# A nanobody against a UbiC transcription regulator-associated domain protein

The surface this nanobody covers on its target, a UbiC transcription regulator-associated domain protein from Holdemania, spans strands, loops and a stretch of helix. On the target, the strands present Leu33, Leu62 and Ile64, the loops Thr29, Pro31, Glu67 and Glu91, and the helix Glu122, Arg125 and Leu126 (sequences follow).

Target: MNEEVFVTRQLDQFESITQALEARGFHYTYPILNQSVIEANKLISEQLQIPIATRIFSYRKLRIVEEKPRSIEQVYIEYEKVRGIEALPLENRSLYRVLREQFGYDIRRNEEEIRIVHASEEEARLLHVAEDAEILMSTGLTYLDSVKPFEYFQIVAIPSFFKFRSVTTV

Starting nanobody: DVQLQASGGGSVQAGGSLRLSCVASQNINRFIYMGWYRQVPGSQRERVALIINEDTFYAGSVEGRFTISRDNAKNSIYLQMNNLKPEDSAVYYCRAYRGRDYWGQGTQVTVSS

Modelled complex:
């Protein structure tokens, strides 16, 4: 059996990674690596268009799919928009489902940049790749009904985990 | 058929220490990750500490006070809990994952002021 484990990411529409995994019938678990409320540094402040030191919900998880680590996801959201989220069970759950069900938030727009980076020492250990291996990095912003960003995310993944697809009509 | 046996709970005064142990019926090298969780009545279980290979991760409320460790020879993980606070009172469960979750039966920790 040589079925590849991957998620097709449609660049022209938004789809949660969890939903895509479930559609393929893959088994997954998402242990939370870190979860805390922090103060926005310069980068987070610029990305979310909020003042430096604004309180931020920081959430980092490891995606294990079919018993192998596939990606690490870091999320930043202004804490006041998700006050109370720290008391919710987030492990093994789609963050976007929690946001929709518990806060009434639906993502309306996604901006994403994808590039090749070299794994840090920690990333290499967690993803079971060679130290300094080339991996995919996706960073971006999500939006609700406002022009102001809602979420800043960073995802690193083994290259085989994501297949990107776009259809352009001219 | 994996069994996890958690022990080491008890009653202690605030500021005290306890060490929890979780012994697995199989070699713990087989698990993708293991951890400690806790639950107070009426609330969801919350992650306290997680160990993946050599890396450890902690809930913010316990960081600096609790230490998770592993002893492969004894098929065990441990949670050293220092400077305990009343809010640390809970039933503590160990967890192991490989294809599915395995949970220990829990051990009560009670911290009095």
């Amino acid at each position: 059996m040589n079925e590849e484990v991957f998620v097709t990411r449609q660049l022209d529409q938004f789809e949660s990674i969890t939903q895509a995994l479930e559609a393929r019938g893959f088994h997954y678990t998402y242990p939370i690596l870190n979860q805390s409320v922090i103060e926005a540094n310069k980068l987070i402040s610029e990305q979310l268009q909020i003042p430096i030191a604004t309180r931020i919900f920081s959430y980092r998880k490891l995606r294990i799919v079919e018993e192998k680590p596939r990606s690490i996801e870091q999320v930043y959201i202004e804490y006041e928009k998700v006050r109370g989220i720290e008391a919710l069970p987030l492990e093994n759950r789609s963050l976007y489902r929690v946001l929709r069900e518990q806060f009434g938030y639906d993502i309306r727009r996604n901006e994403e940049e994808i590039r090749i980076v070299h794994a840090s020492e920690e990333e290499a250990r967690l993803l079971h790749v060679a130290e300094d291996a080339e991996i995919l990095m996706s960073t971006g912003l999500t939006y609700l009904d406002s022009v102001k960003p809602f979420e800043y995310f960073q995802i690193v993944a083994i290259p085989s985990f994501f297949k990107f697809r776009s259809v352009t009509t001219v | 058929d994996v069994q996890l046996q958690a022990s080491g709970g008890g009653s202690v005064q605030a500021g005290g220490s306890l060490r929890l142990s979780c012994v697995a019926s199989q070699n713990i090298n087989r698990f993708i990750y293991m951890g400690w969780y806790r639950q107070v009545p009426g609330s969801q279980r919350e992650r306290v500490a997680l160990i993946i290979n050599e890396d450890t991760f902690y809930a913010g409320s316990v960081e600096g006070r609790f230490t998770i460790s592993r002893d492969n020879a004894k098929n065990s993980i441990y949670l050293q809990m220092n400077n305990l606070k009343p809010e640390d009172s809970a039933v503590y469960y160990c967890r192991a994952y490989r294809g599915r979750d395995y949970w220990g039966q829990g051990t009560q920790v009670t911290v009095s002021s």

All structures and binding effects here are computed estimates that still await experimental testing. Numbering runs sequentially along each chain, without an antibody scheme. Mutations are always in the binder, and each mutant is compared with the working design, the best so far.

## Phe for Tyr33, Leu for Asp55

Problem: With phenylalanine in place of Tyr33 and leucine in place of Asp55, do we lose predicted affinity?

Solution: No, we gain a great deal, and this becomes the working design. In CDR1, Phe33 gives up a hydrogen bond to target Thr29 but stays against Pro31 and Ile64. In CDR2, Asp55 pairs with target Arg125 but lies near the like-charged Glu122, whereas leucine rests on Arg125 and Leu126. Trading that repulsion for nonpolar contact plausibly helps, though the two mutations share the credit.

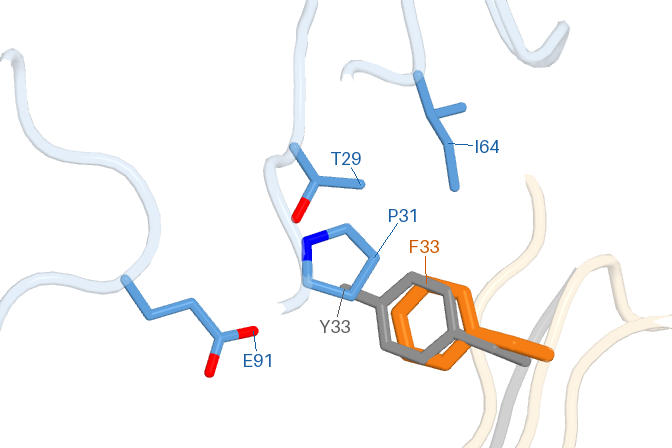
Phenylalanine in place of Tyr33 near target Thr29, Pro31 and Ile64, with the old side chain gray, the new orange and target residues blue. Dashes in these pictures mark polar contacts in a single prediction; the description keeps to bonds found in a majority of the models.

## Val for Ile52, Asp for Leu55

Problem: Do valine in place of Ile52 and aspartate in place of Leu55 improve the modelled fit?

Solution: No, predicted binding worsens. The shorter valine in CDR2 still reaches target Leu126 but loses Leu62. Aspartate restores both the salt bridge to target Arg125 and the likely repulsion from Glu122.

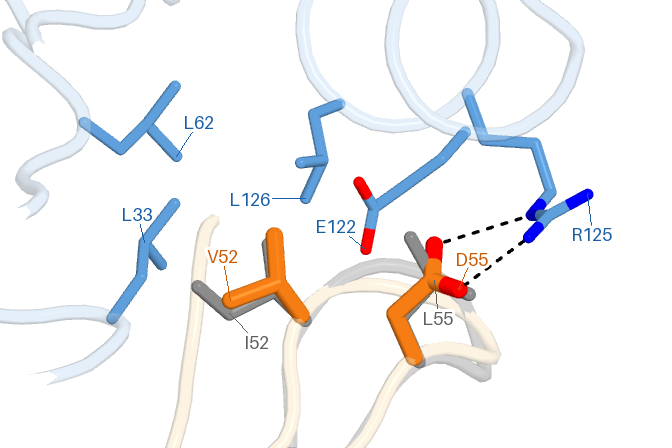
Valine in place of Ile52 and aspartate in place of Leu55, by target Leu62, Glu122, Arg125 and Leu126.

## Leu for Ile32, Arg for Gly99

Problem: Briefly, what is the expected effect of leucine in place of Ile32 and arginine in place of Gly99?

Solution: They are expected to enhance binding, and both join the working design. Leu32 in CDR1 keeps the same target partners, Ile64 and Glu67. In CDR3, glycine only grazes Glu67, while arginine lies against it and hydrogen-bonds to it through the binder's backbone. Binder Glu54 also gains a salt bridge to target Arg125, and binder Tyr97 a hydrogen bond to target His27, so the benefit may be spread around.

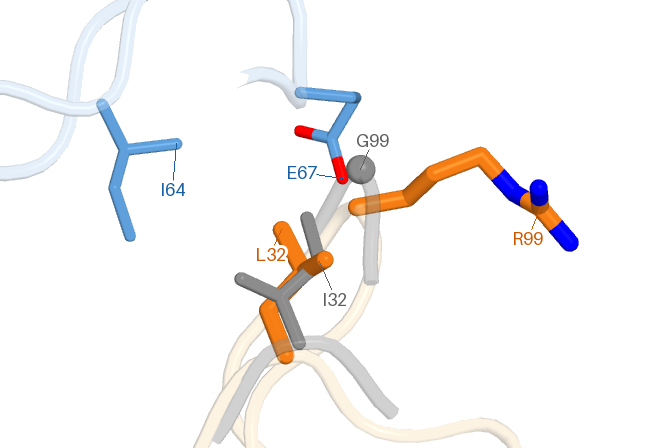
Leucine in place of Ile32 and arginine in place of Gly99, by target Ile64 and Glu67.

## Trp for Asn53, Ile for Leu55

Problem: What are tryptophan in place of Asn53 and isoleucine in place of Leu55 likely to do to binding?

Solution: Likely diminish it. Trp53 in CDR2 keeps the hydrogen bond to the backbone of target Arg125 and adds contact with His128. Isoleucine misses target Glu122, which leucine touches in the working design. Its branching may fit less well, but the contacts give no clear explanation.

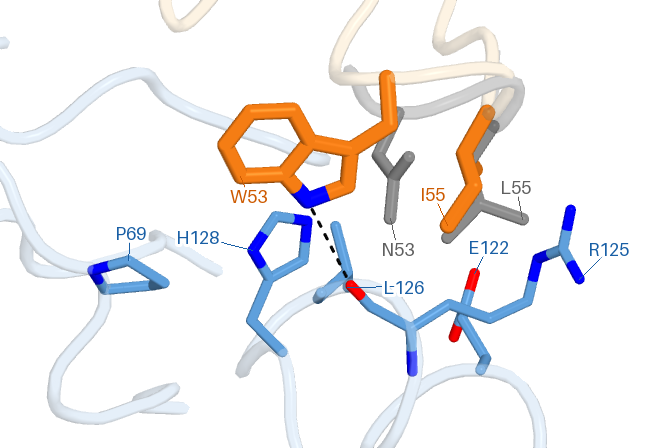
Tryptophan in place of Asn53 and isoleucine in place of Leu55, by target Glu122, Arg125, Leu126 and His128.

## Val for Ile52, His for Tyr97

Problem: With valine in place of Ile52 and histidine in place of Tyr97, do we lose predicted affinity?

Solution: Yes, it falls. Valine again loses target Leu62. Tyr97 in CDR3 spans target His27, Thr29 and Glu67, hydrogen-bonding to His27 and Glu67, while the smaller histidine reaches only Thr29. New salt bridges from binder Arg98 and Arg99 to Glu67 apparently cannot compensate.

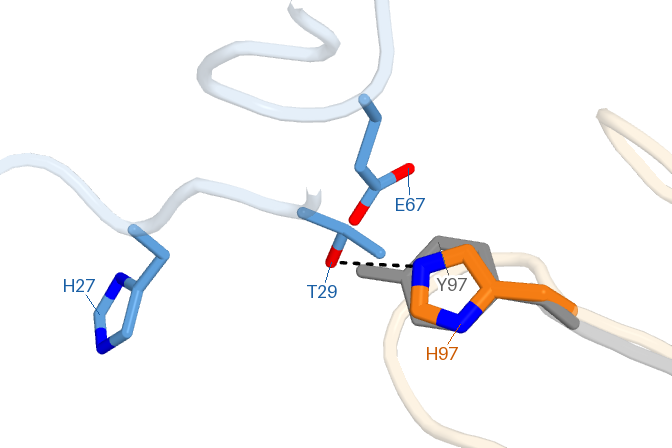
Histidine in place of Tyr97, by target His27, Thr29 and Glu67.

## Ile for Leu32, Gly for Leu55

Problem: Do isoleucine in place of Leu32 and glycine in place of Leu55 improve the modelled fit?

Solution: No, predicted binding worsens sharply. Isoleucine keeps the same partners, but glycine has no side chain to cover the target helix and scarcely meets Arg125. Binder Glu54 also loses its salt bridge, and target Glu67 its hydrogen bonds to binder Tyr97 and Arg99. The uncovered helix is the likelier cause.

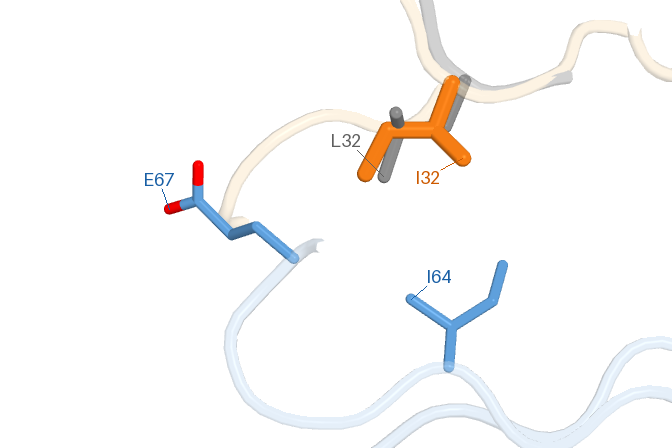
Isoleucine in place of Leu32, by target Ile64 and Glu67.

## Ala for Phe57, Asn for Tyr97

Problem: In short, what should we expect from alanine in place of Phe57 and asparagine in place of Tyr97?

Solution: Much weaker predicted binding, with no reliable model of the complex. Phe57 in CDR2 normally covers target Leu33 and Leu126, which alanine is probably too small to do. Asparagine likewise lacks the reach of Tyr97.

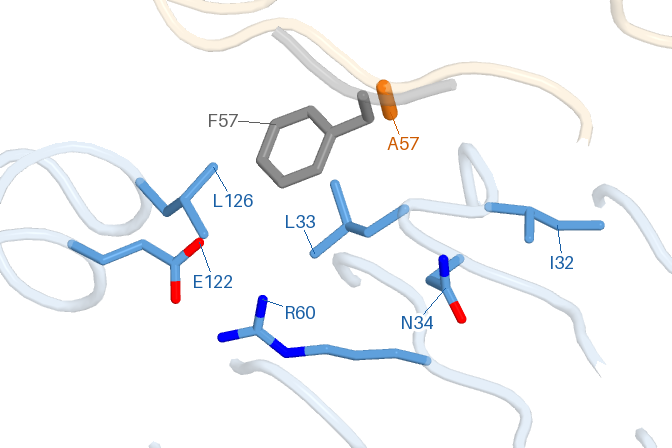
Alanine in place of Phe57, by target Leu33, Arg60 and Leu126.

## Asp for Leu50, Phe for Tyr97

Problem: What are aspartate in place of Leu50 and phenylalanine in place of Tyr97 likely to do to binding?

Solution: Likely diminish it greatly, and the mutant's placement is uncertain. Leu50 in CDR2 only brushes target Pro31 and Ile32, but a charge beside these nonpolar residues could be costly. Phenylalanine lacks the hydroxyl that lets Tyr97 form side-chain hydrogen bonds. Either change could be responsible.

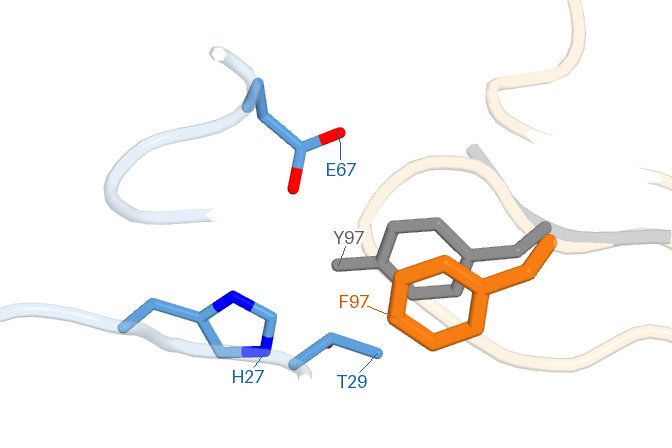
Phenylalanine in place of Tyr97, laid onto the earlier design's pose, by target His27, Thr29 and Glu67.

## Gln for Leu55, Ile for Phe57

Problem: With glutamine in place of Leu55 and isoleucine in place of Phe57, do we lose predicted affinity?

Solution: Yes, it falls steeply, and no dependable pose emerges. Both original residues lean on target Leu126. Making one polar and removing the other's ring may undo that shared hydrophobic patch.

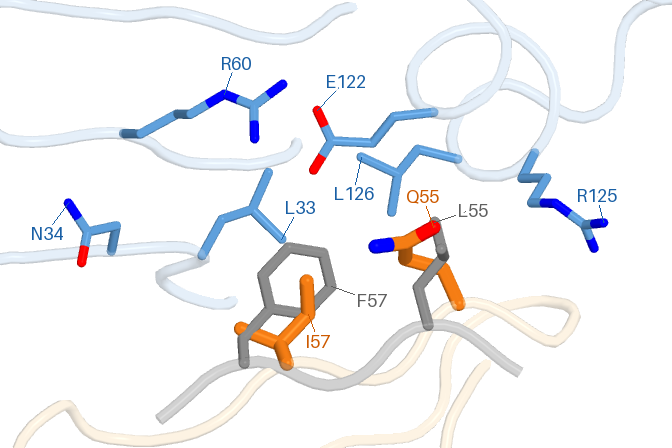
Glutamine in place of Leu55 and isoleucine in place of Phe57, by target Leu33, Arg125 and Leu126.

## Tyr for Leu32, Arg for Tyr97

Problem: Do tyrosine in place of Leu32 and arginine in place of Tyr97 improve the modelled fit?

Solution: No, predicted binding is far worse, and the new contacts cannot be read with confidence. Tyrosine may crowd leucine's space against target Ile64 and Glu67. Arginine could complement Glu67 in charge, but lacks the ring that lies on target His27 and Thr29.

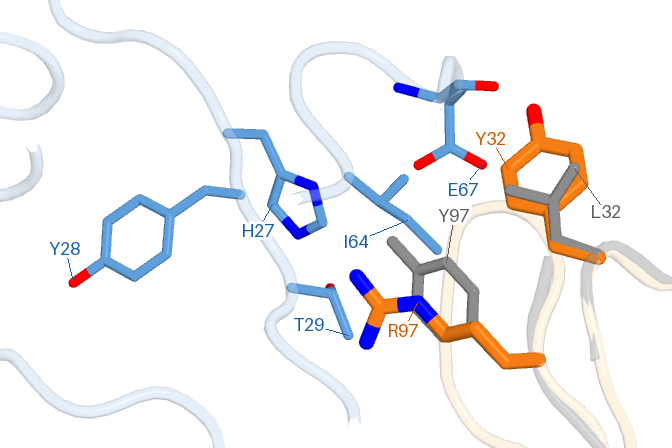
Tyrosine in place of Leu32 and arginine in place of Tyr97, laid onto the earlier design's pose, by target His27, Thr29, Ile64 and Glu67.

## Asp for Leu55, Lys for Tyr97

Problem: Briefly, how are aspartate in place of Leu55 and lysine in place of Tyr97 expected to affect binding?

Solution: They are expected to diminish it greatly. Aspartate again pairs with target Arg125 at the price of sitting near Glu122, and lysine retains only target Thr29. Binder Arg99 gains salt bridges to target Glu66 and Glu67, so extra charge pairs seem a poor substitute for the lost fit.

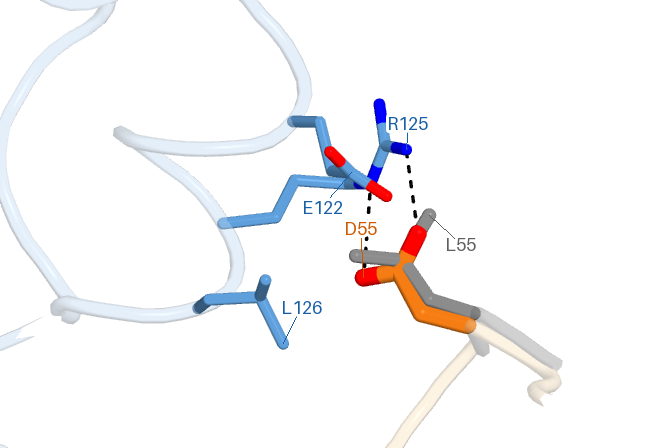
Aspartate in place of Leu55, by target Glu122, Arg125 and Leu126.

## Trp for Phe33, Gly for Glu54

Problem: What are tryptophan in place of Phe33 and glycine in place of Glu54 likely to do to binding?

Solution: Likely diminish it. Although larger, tryptophan holds only target Pro31 and loses Ile64. Glycine in CDR2 removes the salt bridge to target Arg125. Both losses may contribute.

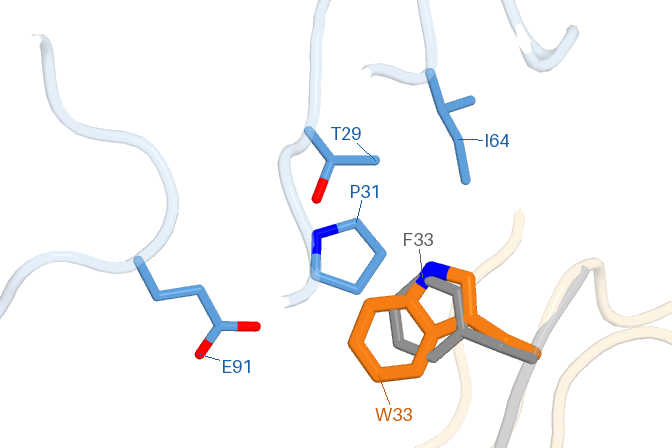
Tryptophan in place of Phe33, by target Pro31 and Ile64.

## Met for Leu32, Asn for Tyr58

Problem: With methionine in place of Leu32 and asparagine in place of Tyr58, do we lose predicted affinity?

Solution: Yes, it falls. Methionine keeps target Ile64 and Glu67 and adds Lys68, while position 58 in CDR2 loses only a glancing contact with target Leu33. These changes explain little, but binder Tyr97 also parts from target His27, which may matter more.

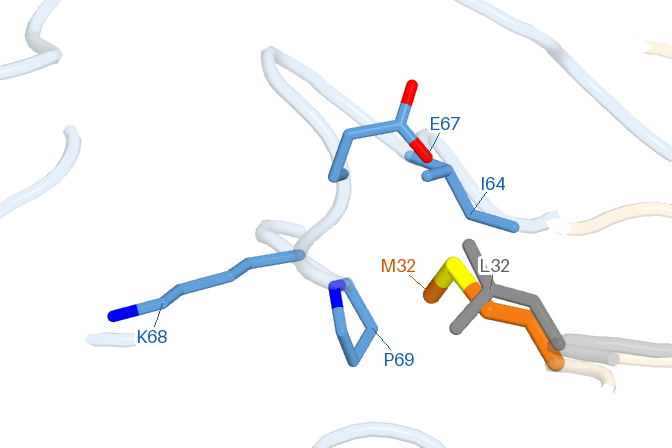
Methionine in place of Leu32, by target Ile64, Glu67 and Lys68.

## Met for Phe33, His for Arg99

Problem: Do methionine in place of Phe33 and histidine in place of Arg99 improve the modelled fit?

Solution: No, predicted binding worsens. Histidine preserves arginine's contacts with target Glu67. However, both Met33 and binder Leu32 lose target Ile64, and binder Tyr97 loses its hydrogen bond to target His27. Uncovering Ile64 is a plausible cause.

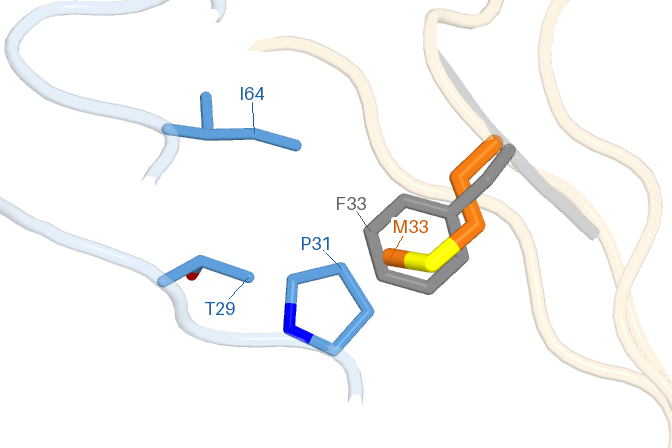
Methionine in place of Phe33, by target Pro31 and Ile64.

## Ser for Leu55, Ser for Tyr58

Problem: In short, what should we expect from serine in place of Leu55 and serine in place of Tyr58?

Solution: Weaker predicted binding. Ser55 hydrogen-bonds to target Arg125 but leaves Glu122 and Leu126, and binder Glu54 loses its salt bridge. Ser58 makes no lasting contact. A small polar group seems unable to replace leucine's packing.

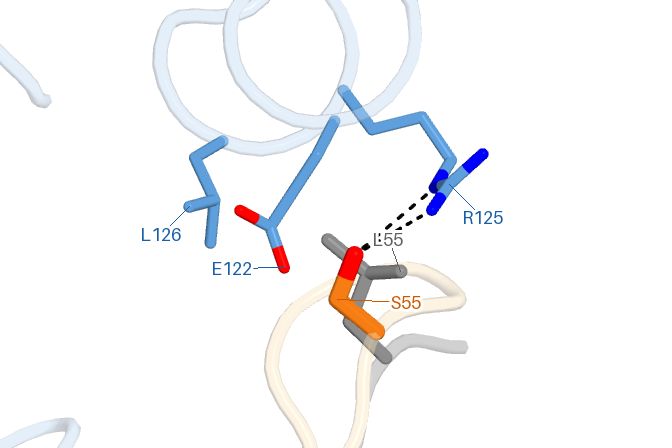
Serine in place of Leu55, by target Glu122, Arg125 and Leu126.

## The final design

The best design carries Leu32, Phe33, Leu55 and Arg99, and is predicted to bind far better than the starting nanobody, with a confidently modelled interface.

Final nanobody: DVQLQASGGGSVQAGGSLRLSCVASQNINRFLFMGWYRQVPGSQRERVALIINELTFYAGSVEGRFTISRDNAKNSIYLQMNNLKPEDSAVYYCRAYRRRDYWGQGTQVTVSS

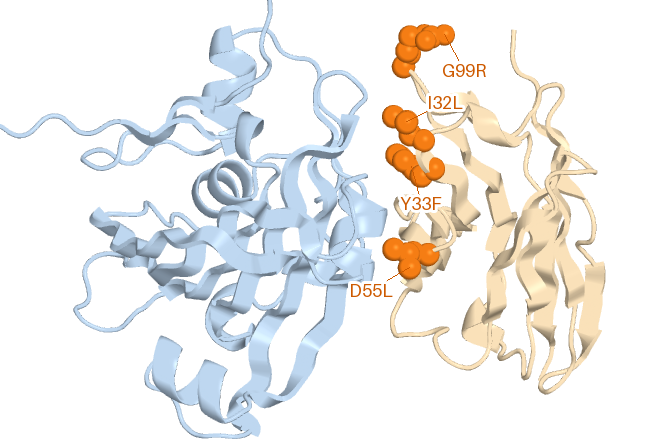
The final complex, with the target pale blue, the binder pale orange and side chains that differ from the start as orange spheres.

## What this target wants from a binder

Mutations come in pairs, so single-position preferences are inferences. The predictions favor hydrophobic cover from binder Ile52, Leu55 and Phe57 around target Leu126, and from binder Leu32 and Phe33 on target Ile64. They also favor tyrosine at 97, whose ring and hydroxyl suit target His27, Thr29 and Glu67, with binder Arg99 lying against Glu67.

Polar contacts complete the modelled interface. Binder Asn53 and Glu54 engage target Arg125, while binder Tyr37 and Arg95, never varied here, hold target Glu91.

The predictions argue against an acidic, polar or tiny residue at 55, smaller side chains at 52 and 57, and replacing Phe33 or Tyr97. Above all, they disfavor giving up close packing for an extra salt bridge.